# Antibody variants against a Lactobacillales FeS cluster biogenesis domain-containing protein

Target, the FeS cluster biogenesis domain-containing protein from Lactobacillales: MKLFFSNKAINKLQSLSQLEHICLNDTQYLHISNEQEVDLVLRTNETDFSAYDEVLETHIGQVHVRKSALKFLGHDNRIDFDDFRQVFVLIVDGHVMNDNIYLQKAS

Starting antibody Fv, numbered sequentially along each chain: VH: QVQLVQSGAEVKKPGASVKVSCKASGYTFTDFLIHWVRQAPGQGLEWMGRIFFRGGYTKYAPRLQDRVTMTRDTSTSTVYMELSSLRSEDTAVYYCARLSMSPEVPEDVWGQGTTVTVSS VL: DVVMTQSPLSLPVTLGQPASISCKSSQSLLISDDDYYVNWFQQRPGQSPRRLIYKASNRDSGVPDRFSGSGSGTDFTLKISRVEAEDVGVYYCMQSSSFLDTFGQGTRLEIK

Structure prediction before any mutation:
């Protein structure tokens, strides 16, 4: 299982001061919304990693992953940023799996 | 060796349902999407939808989403495609496929196809 | 939905000559790092489809180097530098850059 961030995703996160302590979570655990199916959350600036079960080594550092978020990931995963729509997207093995990743910054 | 082996041909009447199976064999395929693609006689390929094997998440072509259901059984490494309210235009060969673009797994894998004939 | 439009739909070619197939999308297929998730498939008579090209320009394993893909934005091309008899079949483009995957209508390649 590999995780890659596109240059546009990196630049966007950097512009928001969110390119540190990066985690993958889901919407149910974070109480973000219950109007949609469970969805992927890109959470940054995390201060407590005890709730995360896995660590992925990426070209921009370690990314911590909650076990429940692993269900969205395949063999080759890419997080990209769509400049036109201003949303993060998840691409799994060359197919768009999620076209609106929820972005969250830890307090 | 990675293979996708589909269930046999089916003959159905209009209004019935059909459920086609696609069994994956090999050591590491749970991390991949399985697509369903159909082809009516003399026609082009039509994408029906995909299922993520590990999570069971699906996405369907809008034309079919009211009639198609895709499921998986992880214990048997099998995915299923069910099409309900069959019509004569659903007569086609139905394929399952793994279409990975990973550099480590650059080869596509297709099932042999399952002919579904809908006739009155 | 993203519509993929192929041209020509029928392509008679003399053996040993080049062939070119166009595929145009109804909207941009841009992924921000210049990766376009467009695939090309070959279907020989009576067979399952076979992928030739992925990500617009990458040949799949075992695909002869006479096949090449190119394009950007909405315009993509499959080229065969010298057509051989075994190249007879139908060629499809498919996009996976949007939430829904879609095929072009196909281009039938025949030997004159």
């Amino acid at each position: 299982m590999k995780l890659f961030f596109s240059n546009k995703a990196i630049n966007k996160l950097q512009s928001l001061s969110q390119l540190e302590h990066i985690c993958l979570n889901d919407t149910q655990y974070l109480h973000i919304s219950n109007e949609q199916e469970v969805d992927l959350v890109l959470r940054t600036n995390e201060t407590d990693f005890s709730a995360y079960d896995e660590v992925l080594e990426t070209h921009i550092g370690q990314v911590h992953v909650r076990k429940s978020a692993l269900k969205f990931l395949g063999h080759d995963n890419r997080i990209d940023f769509d400049d036109f729509r201003q949303v993060f997207v998840l691409i799994v093995d060359g197919h768009v799996m999620n076209d609106n990743i929820y972005l969250q910054k830890a307090s | 060796q990675v293979q996708l082996v589909q269930s046999g041909a089916e003959v159905k009447k209009p209004g019935a349902s059909v459920k086609v199976s696609c069994k994956a064999s090999g050591y590491t395929f749970t991390d991949f999407l399985i697509h369903w693609v159909r082809q009516a006689p003399g026609q082009g390929l039509e994408w029906m939808g995909r299922i993520f094997f590990r999570g069971g998440y699906t996405k369907y072509a809008p034309r079919l989403q009211d009639r198609v259901t895709m499921t998986r059984d992880t214990s048997t490494s099998t995915v299923y495609m069910e099409l309900s309210s069959l019509r004569s235009e659903d007569t086609a060969v139905y394929y399952c496929a793994r279409l990975s673009m990973s550099p480590e797994v650059p080869e596509d894998v297709w099932g042999q196809g399952t002919t579904v004939t809908v006739s009155s | 939905d993203v519509v993929m439009t192929q041209s020509p739909l029928s392509l008679p070619v003399t053996l040993g000559q080049p062939a070119s197939i166009s595929c145009k999308s109804s909207q941009s297929l841009l992924i921000s790092d210049d990766d376009y998730y467009v695939n090309w498939f070959q279907q020989r008579p009576g067979q399952s489809p076979r992928r030739l090209i992925y990500k617009a320009s990458n040949r799949d394993s075992g695909v002869p180097d006479r096949f090449s893909g190119s394009g950007s934005g909405t315009d993509f091309t499959l080229k065969i530098s010298r057509v051989e008899a075994e190249d007879v079949g139908v060629y499809y483009c498919m996009q996976s850059s949007s939430f829904l995957d879609t095929f072009g209508q196909g281009t039938r390649l025949e030997i004159k």

The structures here were computed rather than measured, so every effect on binding is a prediction.

## 1. Heavy-chain H35V

H35V, in CDR-H1, left predicted binding about level with the starting design, which remained the reference. Heavy-chain His35 had rested against target His95, whereas the shorter valine hardly reached it. Heavy-chain Arg54 and Glu104 gained packing against target Lys71 and Lys2, respectively, which may have offset the loss.

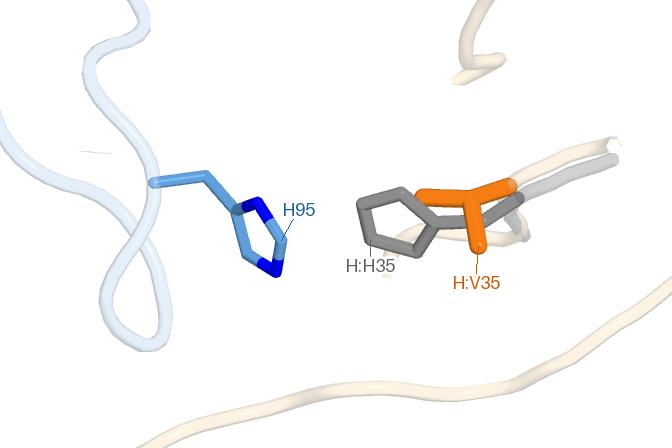
Heavy-chain H35V beside target His95, with the old side chain in gray, the new one in orange and the target in blue. Throughout, dashed lines are the polar contacts of just the one model drawn; the text counts only contacts that most of the models share.

## 2. Heavy-chain M101Q

The CDR-H3 mutation M101Q was predicted to boost binding, and this variant became the reference. Both side chains lay against target Gly94. Elsewhere, heavy-chain Arg54 and Glu104 gained packing, while heavy-chain Phe52 left target Lys71 and light-chain Ser96 lost a backbone hydrogen bond to target Val96. The contacts did not clearly explain the gain, though an amide may suit this loop's polar backbone better than methionine does.

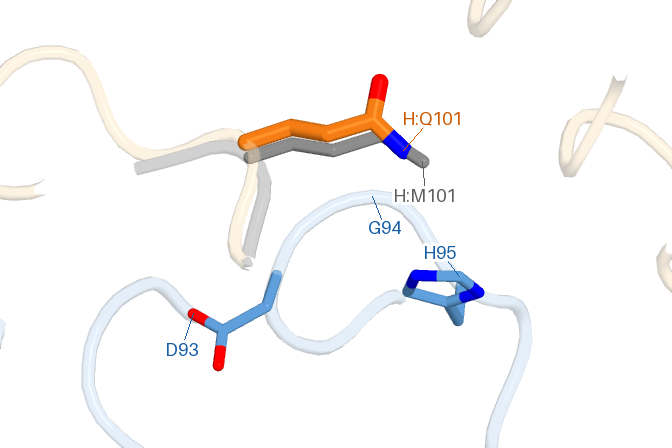
Heavy-chain M101Q with target Asp93, Gly94 and His95.

## 3. Heavy-chain S102Q

S102Q, in CDR-H3, scored far below the reference and was dropped. Glutamine kept serine's packing against target Asp76 and even added a hydrogen bond to it. However, heavy-chain Glu104 lost its packing against target Lys2, and light-chain Asp33, while gaining hydrogen bonds, came near the similarly charged target Asp80. Accommodating the longer side chain may have disturbed the wider interface.

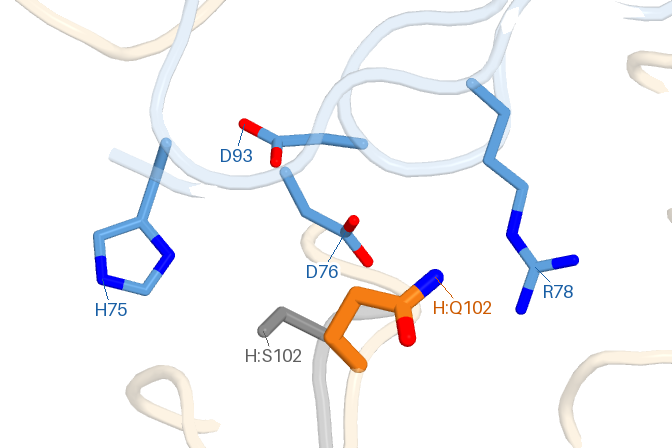
Heavy-chain S102Q with target His75, Asp76, Arg78 and Asp93.

## 4. Light-chain S96R

With S96R in CDR-L3, the modelled interface deteriorated sharply, and serine was kept. Light-chain Ser96 had hydrogen-bonded to the backbone of target Gly94 and touched target His95. The variant could not be placed reliably on the target, so its contacts were unknown. A long, positively charged side chain may be hard to accommodate here.

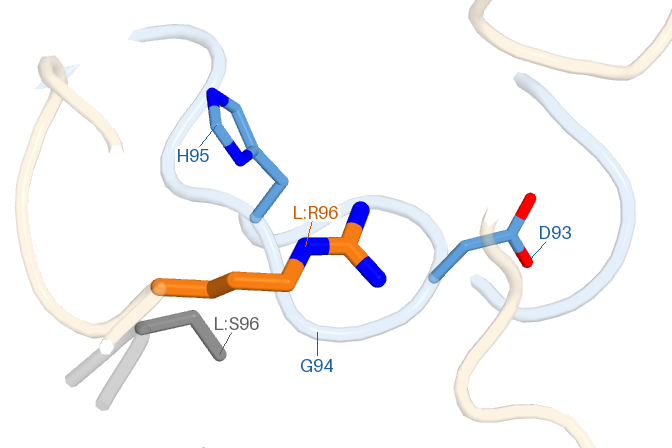
Light-chain S96R with target Asp93, Gly94 and His95.

## 5. Heavy-chain S100K

By the model, S100K in CDR-H3 made the antibody far less likely to bind, and the reference stood. Heavy-chain Ser100 had sat against target Asp93, so lysine might have seemed a natural salt-bridge partner. Yet no dependable bound arrangement emerged. Lack of room is one possible reason, since an opposite charge helps only if its side chain fits.

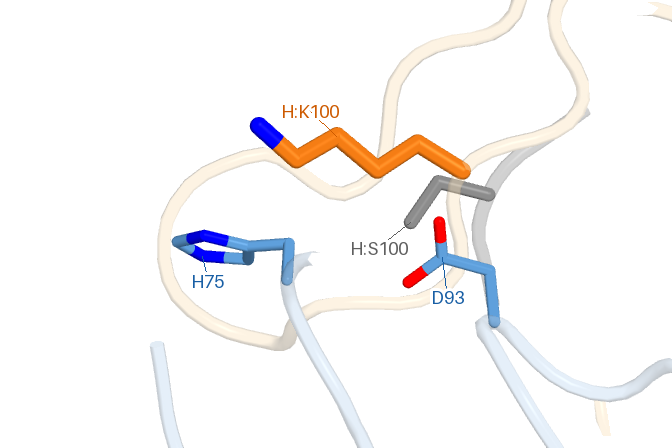
Heavy-chain S100K with target His75 and Asp93.

## 6. Heavy-chain R54K

R54K, in CDR-H2, scored about the same as the reference and was not adopted. Lysine reproduced arginine's packing against target Lys71 and its hydrogen bond to the backbone of target Leu73. Both side chains are long, positive hydrogen-bond donors, which probably made them interchangeable here.

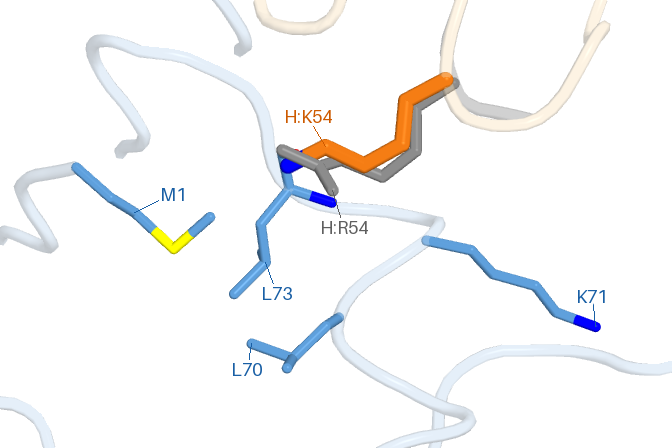
Heavy-chain R54K with target Met1, Leu70, Lys71 and Leu73.

## 7. Heavy-chain F32V

The CDR-H1 mutation F32V was expected to hurt binding and was set aside. The ring of heavy-chain Phe32 had lain against target His75 and Asp93, while valine made no lasting contact with the target. Valine preserved the hydrophobic character but apparently lacked the reach to meet these loops.

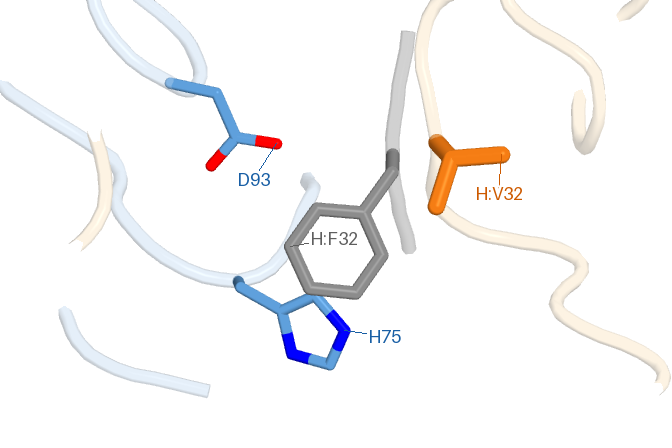
Heavy-chain F32V with target His75 and Asp93.

## 8. Light-chain S98L

S98L, in CDR-L3, was predicted to diminish binding, so serine stayed. Both residues only grazed target Val96, meaning that the added hydrophobic bulk bought no real packing. Light-chain Asp33 lost its contact with target Ser6, but the contacts offered no clear explanation for the decline.

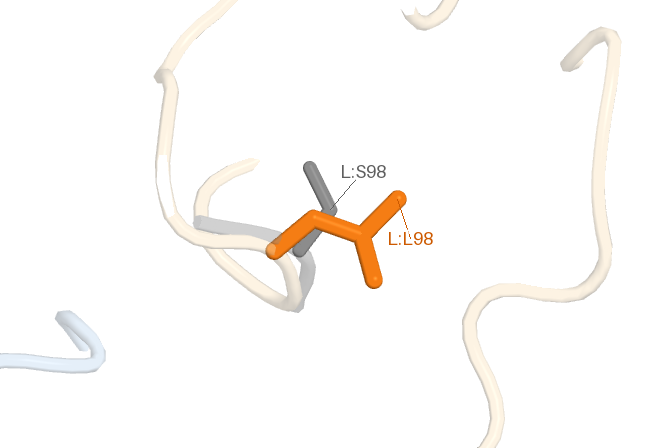
Light-chain S98L, with no target residue near enough to be drawn.

## 9. Heavy-chain H35L

The modelled interface neither improved nor deteriorated appreciably with H35L in CDR-H1, and histidine was retained. Leucine maintained the packing against target His95. Light-chain Ser96 regained its backbone hydrogen bond with target Val96, while heavy-chain Ser100 lost packing against target Asp93. Together with H35V, this suggested that the position did not require an imidazole ring.

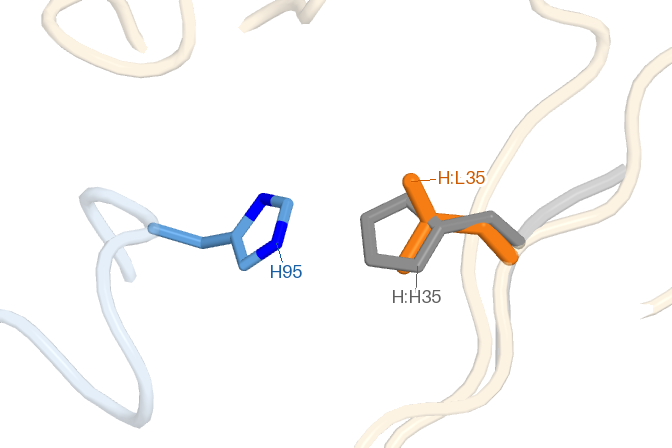
Heavy-chain H35L with target His95.

## 10. Heavy-chain R54F

R54F, in CDR-H2, scored below the reference and was discarded. Phenylalanine leaned against target Leu70 and Lys71, but arginine's hydrogen bond to the backbone of target Leu73 was gone. New contacts elsewhere did not compensate. Since lysine had been tolerated, a hydrogen-bond donor or positive charge seemed more useful here than aromatic surface.

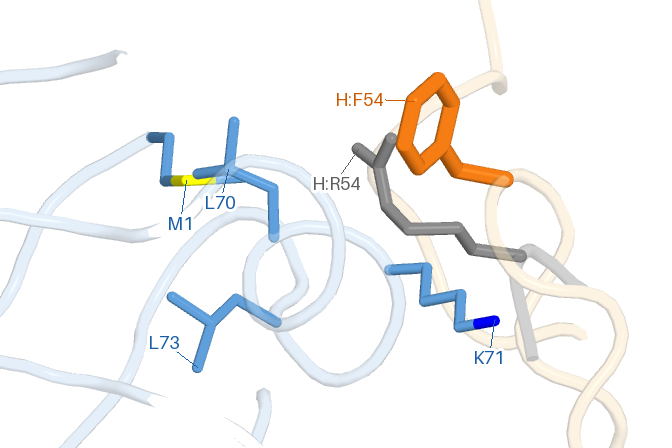
Heavy-chain R54F with target Met1, Leu70, Lys71 and Leu73.

## 11. Heavy-chain S102G

The S102G variant, altered in CDR-H3, was less likely to bind, by the model, and was not carried forward. Serine had touched target Asp76, whereas glycine held no persistent contact and may also have loosened the loop. With glutamine faring much worse, the position appeared to favor a small side chain over either a long one or none.

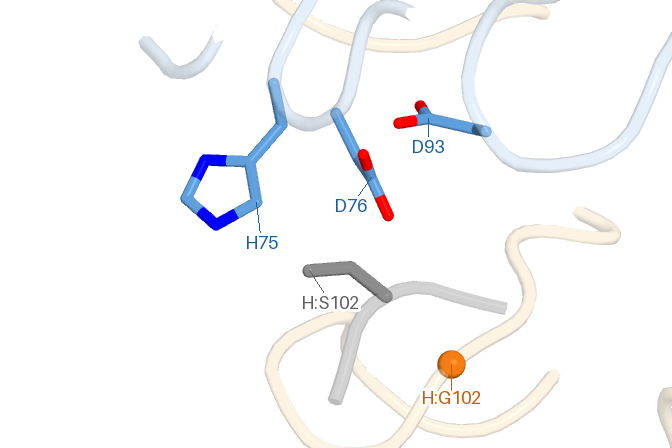
Heavy-chain S102G with target His75, Asp76 and Asp93.

## 12. Light-chain S96F

S96F, in CDR-L3, made little difference to predicted binding, and the reference was unchanged. Phenylalanine still met target His95 but gave up serine's hydrogen bond to the backbone of target Gly94. New contacts may have compensated, including heavy-chain Leu33 against target Val92 and heavy-chain Arg50 against target His95. Bulk alone therefore seemed unlikely to explain the S96R result, leaving charge or shape as likelier causes.

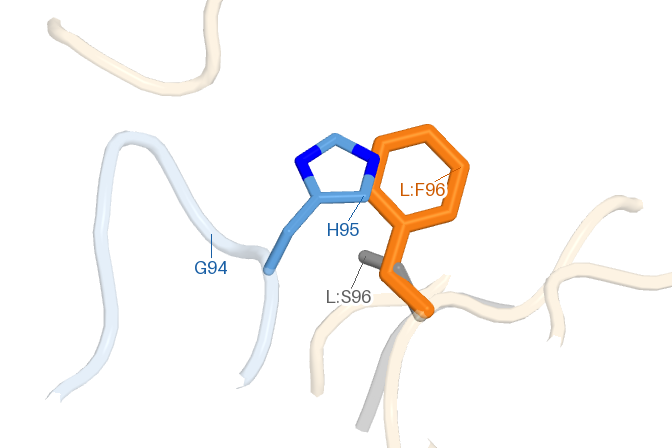
Light-chain S96F with target Gly94 and His95.

## 13. Heavy-chain F32K

Predicted binding diminished with F32K in CDR-H1, so phenylalanine remained. Lysine only brushed target His75 and Asp93, where the ring had packed, and it formed no salt bridge with the aspartate. As with valine, the result suggested that a broad, flat side chain suited this spot better.

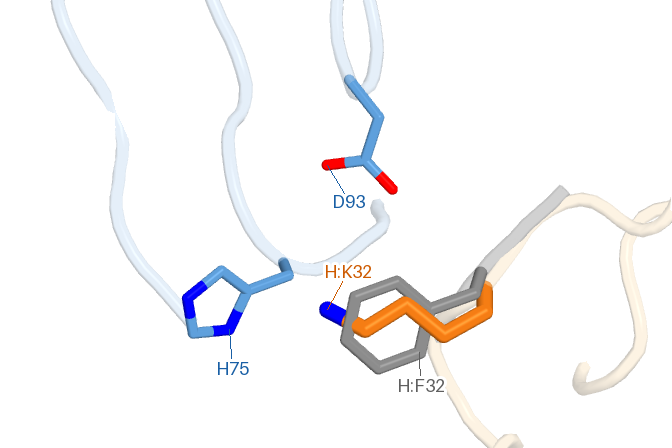
Heavy-chain F32K with target His75 and Asp93.

## 14. Heavy-chain Q101Y

Q101Y, in CDR-H3, was expected to hurt binding, and glutamine was kept. Tyrosine spread across target Asp93, Gly94 and His95, where glutamine had packed only against Gly94. The wider contact did not account for the decline. A flexible amide may match this loop better than either a rigid ring or the original nonpolar methionine.

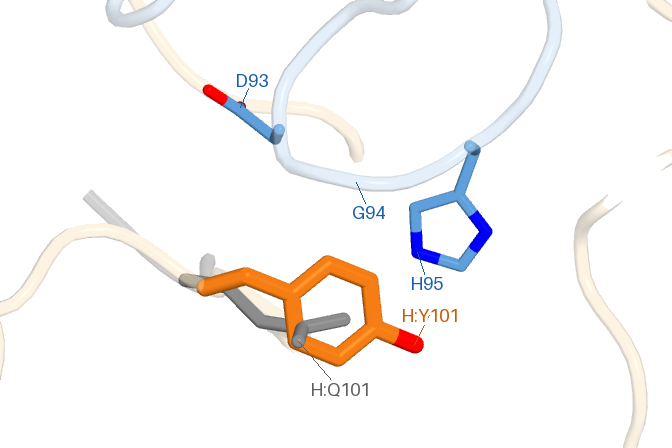
Heavy-chain Q101Y with target Asp93, Gly94 and His95.

## 15. Light-chain F99L

The modelled interface improved with F99L in CDR-L3, which joined heavy-chain M101Q in a new reference. Phenylalanine had touched target Val96 and Asp99; leucine lay along the whole stretch from Val96 through Met97 and Asn98 to Asp99. Light-chain Ser96 recovered its backbone hydrogen bond with target Val96, and heavy-chain Tyr57 reached target Met97. The smaller, branched side chain probably fitted this strand more closely, outweighing losses that included the salt bridge between light-chain Asp35 and target Arg78.

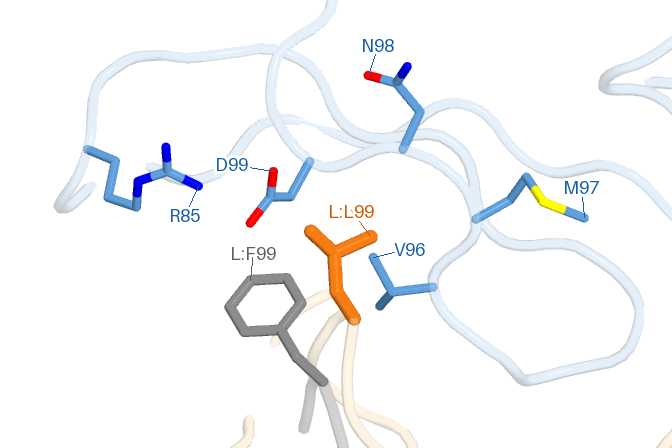
Light-chain F99L with target Arg85, Val96, Met97, Asn98 and Asp99.

## 16. Light-chain D101I

D101I, in CDR-L3, scored on a par with the reference and was not taken up. Aspartate's hydrogen bond to target His95 gave way to isoleucine packing against the same residue, and light-chain Asp35 regained its salt bridge with target Arg78. A histidine ring can accept polar or nonpolar partners, which may explain the even trade.

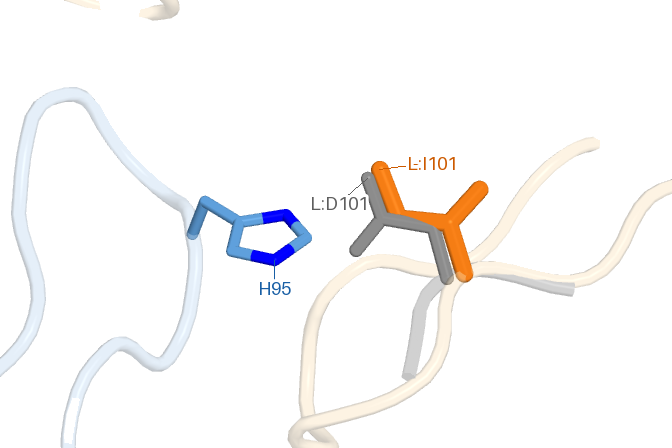
Light-chain D101I with target His95.

## 17. Heavy-chain F52L

The CDR-H2 mutation F52L was expected to help binding, and the variant became the reference. Phenylalanine had contacted target Lys71, Leu73, Gly74 and Met97. Leucine kept Leu73 and Met97 and exchanged the others for target Phe72, giving a more uniformly hydrophobic set of partners that plausibly suited it. Heavy-chain His35 also gained a hydrogen bond to target His95, and heavy-chain Arg54 reached target Met1.

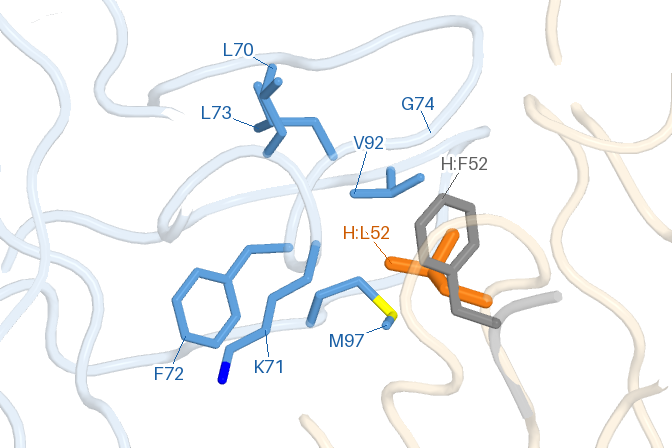
Heavy-chain F52L with target Leu70 through Gly74, Val92 and Met97.

## 18. Light-chain D60A

D60A, in CDR-L2, left predicted binding essentially unchanged, and aspartate stayed. Neither residue made sustained contact with the target, so removing the charge probably mattered little to the interface. Light-chain Asp33 lost its packing against target Ser6 at no evident cost.

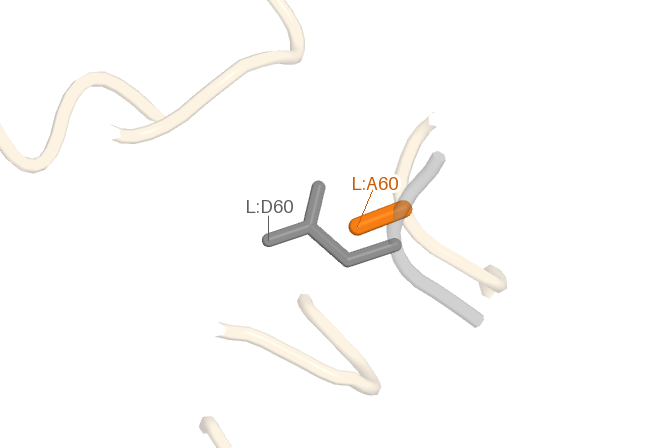
Light-chain D60A, with no target residue near enough to be drawn.

## The best design and what the predictions favor

The best design combined heavy-chain M101Q and F52L with light-chain F99L. It scored far above the starting antibody, and its interface was modelled with confidence.

Its sequence: VH: QVQLVQSGAEVKKPGASVKVSCKASGYTFTDFLIHWVRQAPGQGLEWMGRILFRGGYTKYAPRLQDRVTMTRDTSTSTVYMELSSLRSEDTAVYYCARLSQSPEVPEDVWGQGTTVTVSS VL: DVVMTQSPLSLPVTLGQPASISCKSSQSLLISDDDYYVNWFQQRPGQSPRRLIYKASNRDSGVPDRFSGSGSGTDFTLKISRVEAEDVGVYYCMQSSSLLDTFGQGTRLEIK

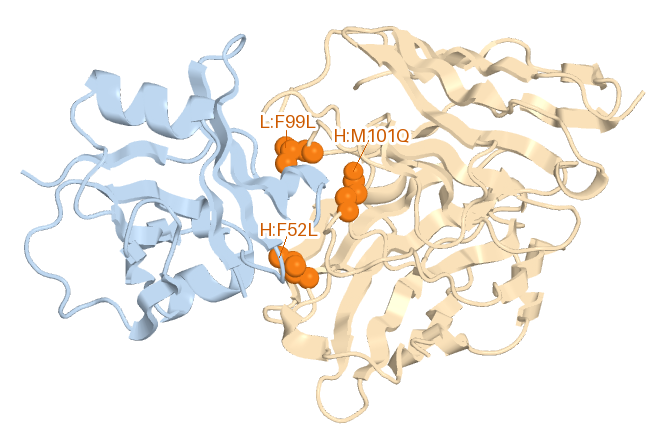
The whole final complex, with the target in pale blue, the antibody in pale orange and the side chains that differ from the start as orange spheres.

The modelled interface centered on the target stretch from Asp93 to Asp99. Heavy-chain Gln101 and Arg50 and light-chain Ser96 hydrogen-bonded to its backbone, while heavy-chain Leu33, His35 and Leu99 and light-chain Asp101 surrounded target His95. Farther out, heavy-chain Asp31 held target His75, heavy-chain Glu104 formed a salt bridge with target Lys2, and light-chain Ser32 and Asp33 engaged target Asp80 and Arg78, respectively. Many of these positions were never varied, so their preferences remained untested.

The predictions favor leucine over phenylalanine at heavy-chain 52 and light-chain 99, both against target Met97, and glutamine over methionine or tyrosine at heavy-chain 101. They favor keeping small serines at heavy-chain 100 and 102 and a long, positive side chain at heavy-chain 54. Phenylalanine is preferred to valine or lysine at heavy-chain 32, although it was not among the final design's steady contacts. Heavy-chain 35 and light-chain 101 tolerated aliphatic replacements without gaining from them.

The predictions weigh most strongly against arginine at light-chain 96, lysine at heavy-chain 100 and glutamine at heavy-chain 102. They also disfavor glycine at heavy-chain 102, phenylalanine at heavy-chain 54 and leucine at light-chain 98. On this surface, they appear to favor a close fit over added bulk or charge.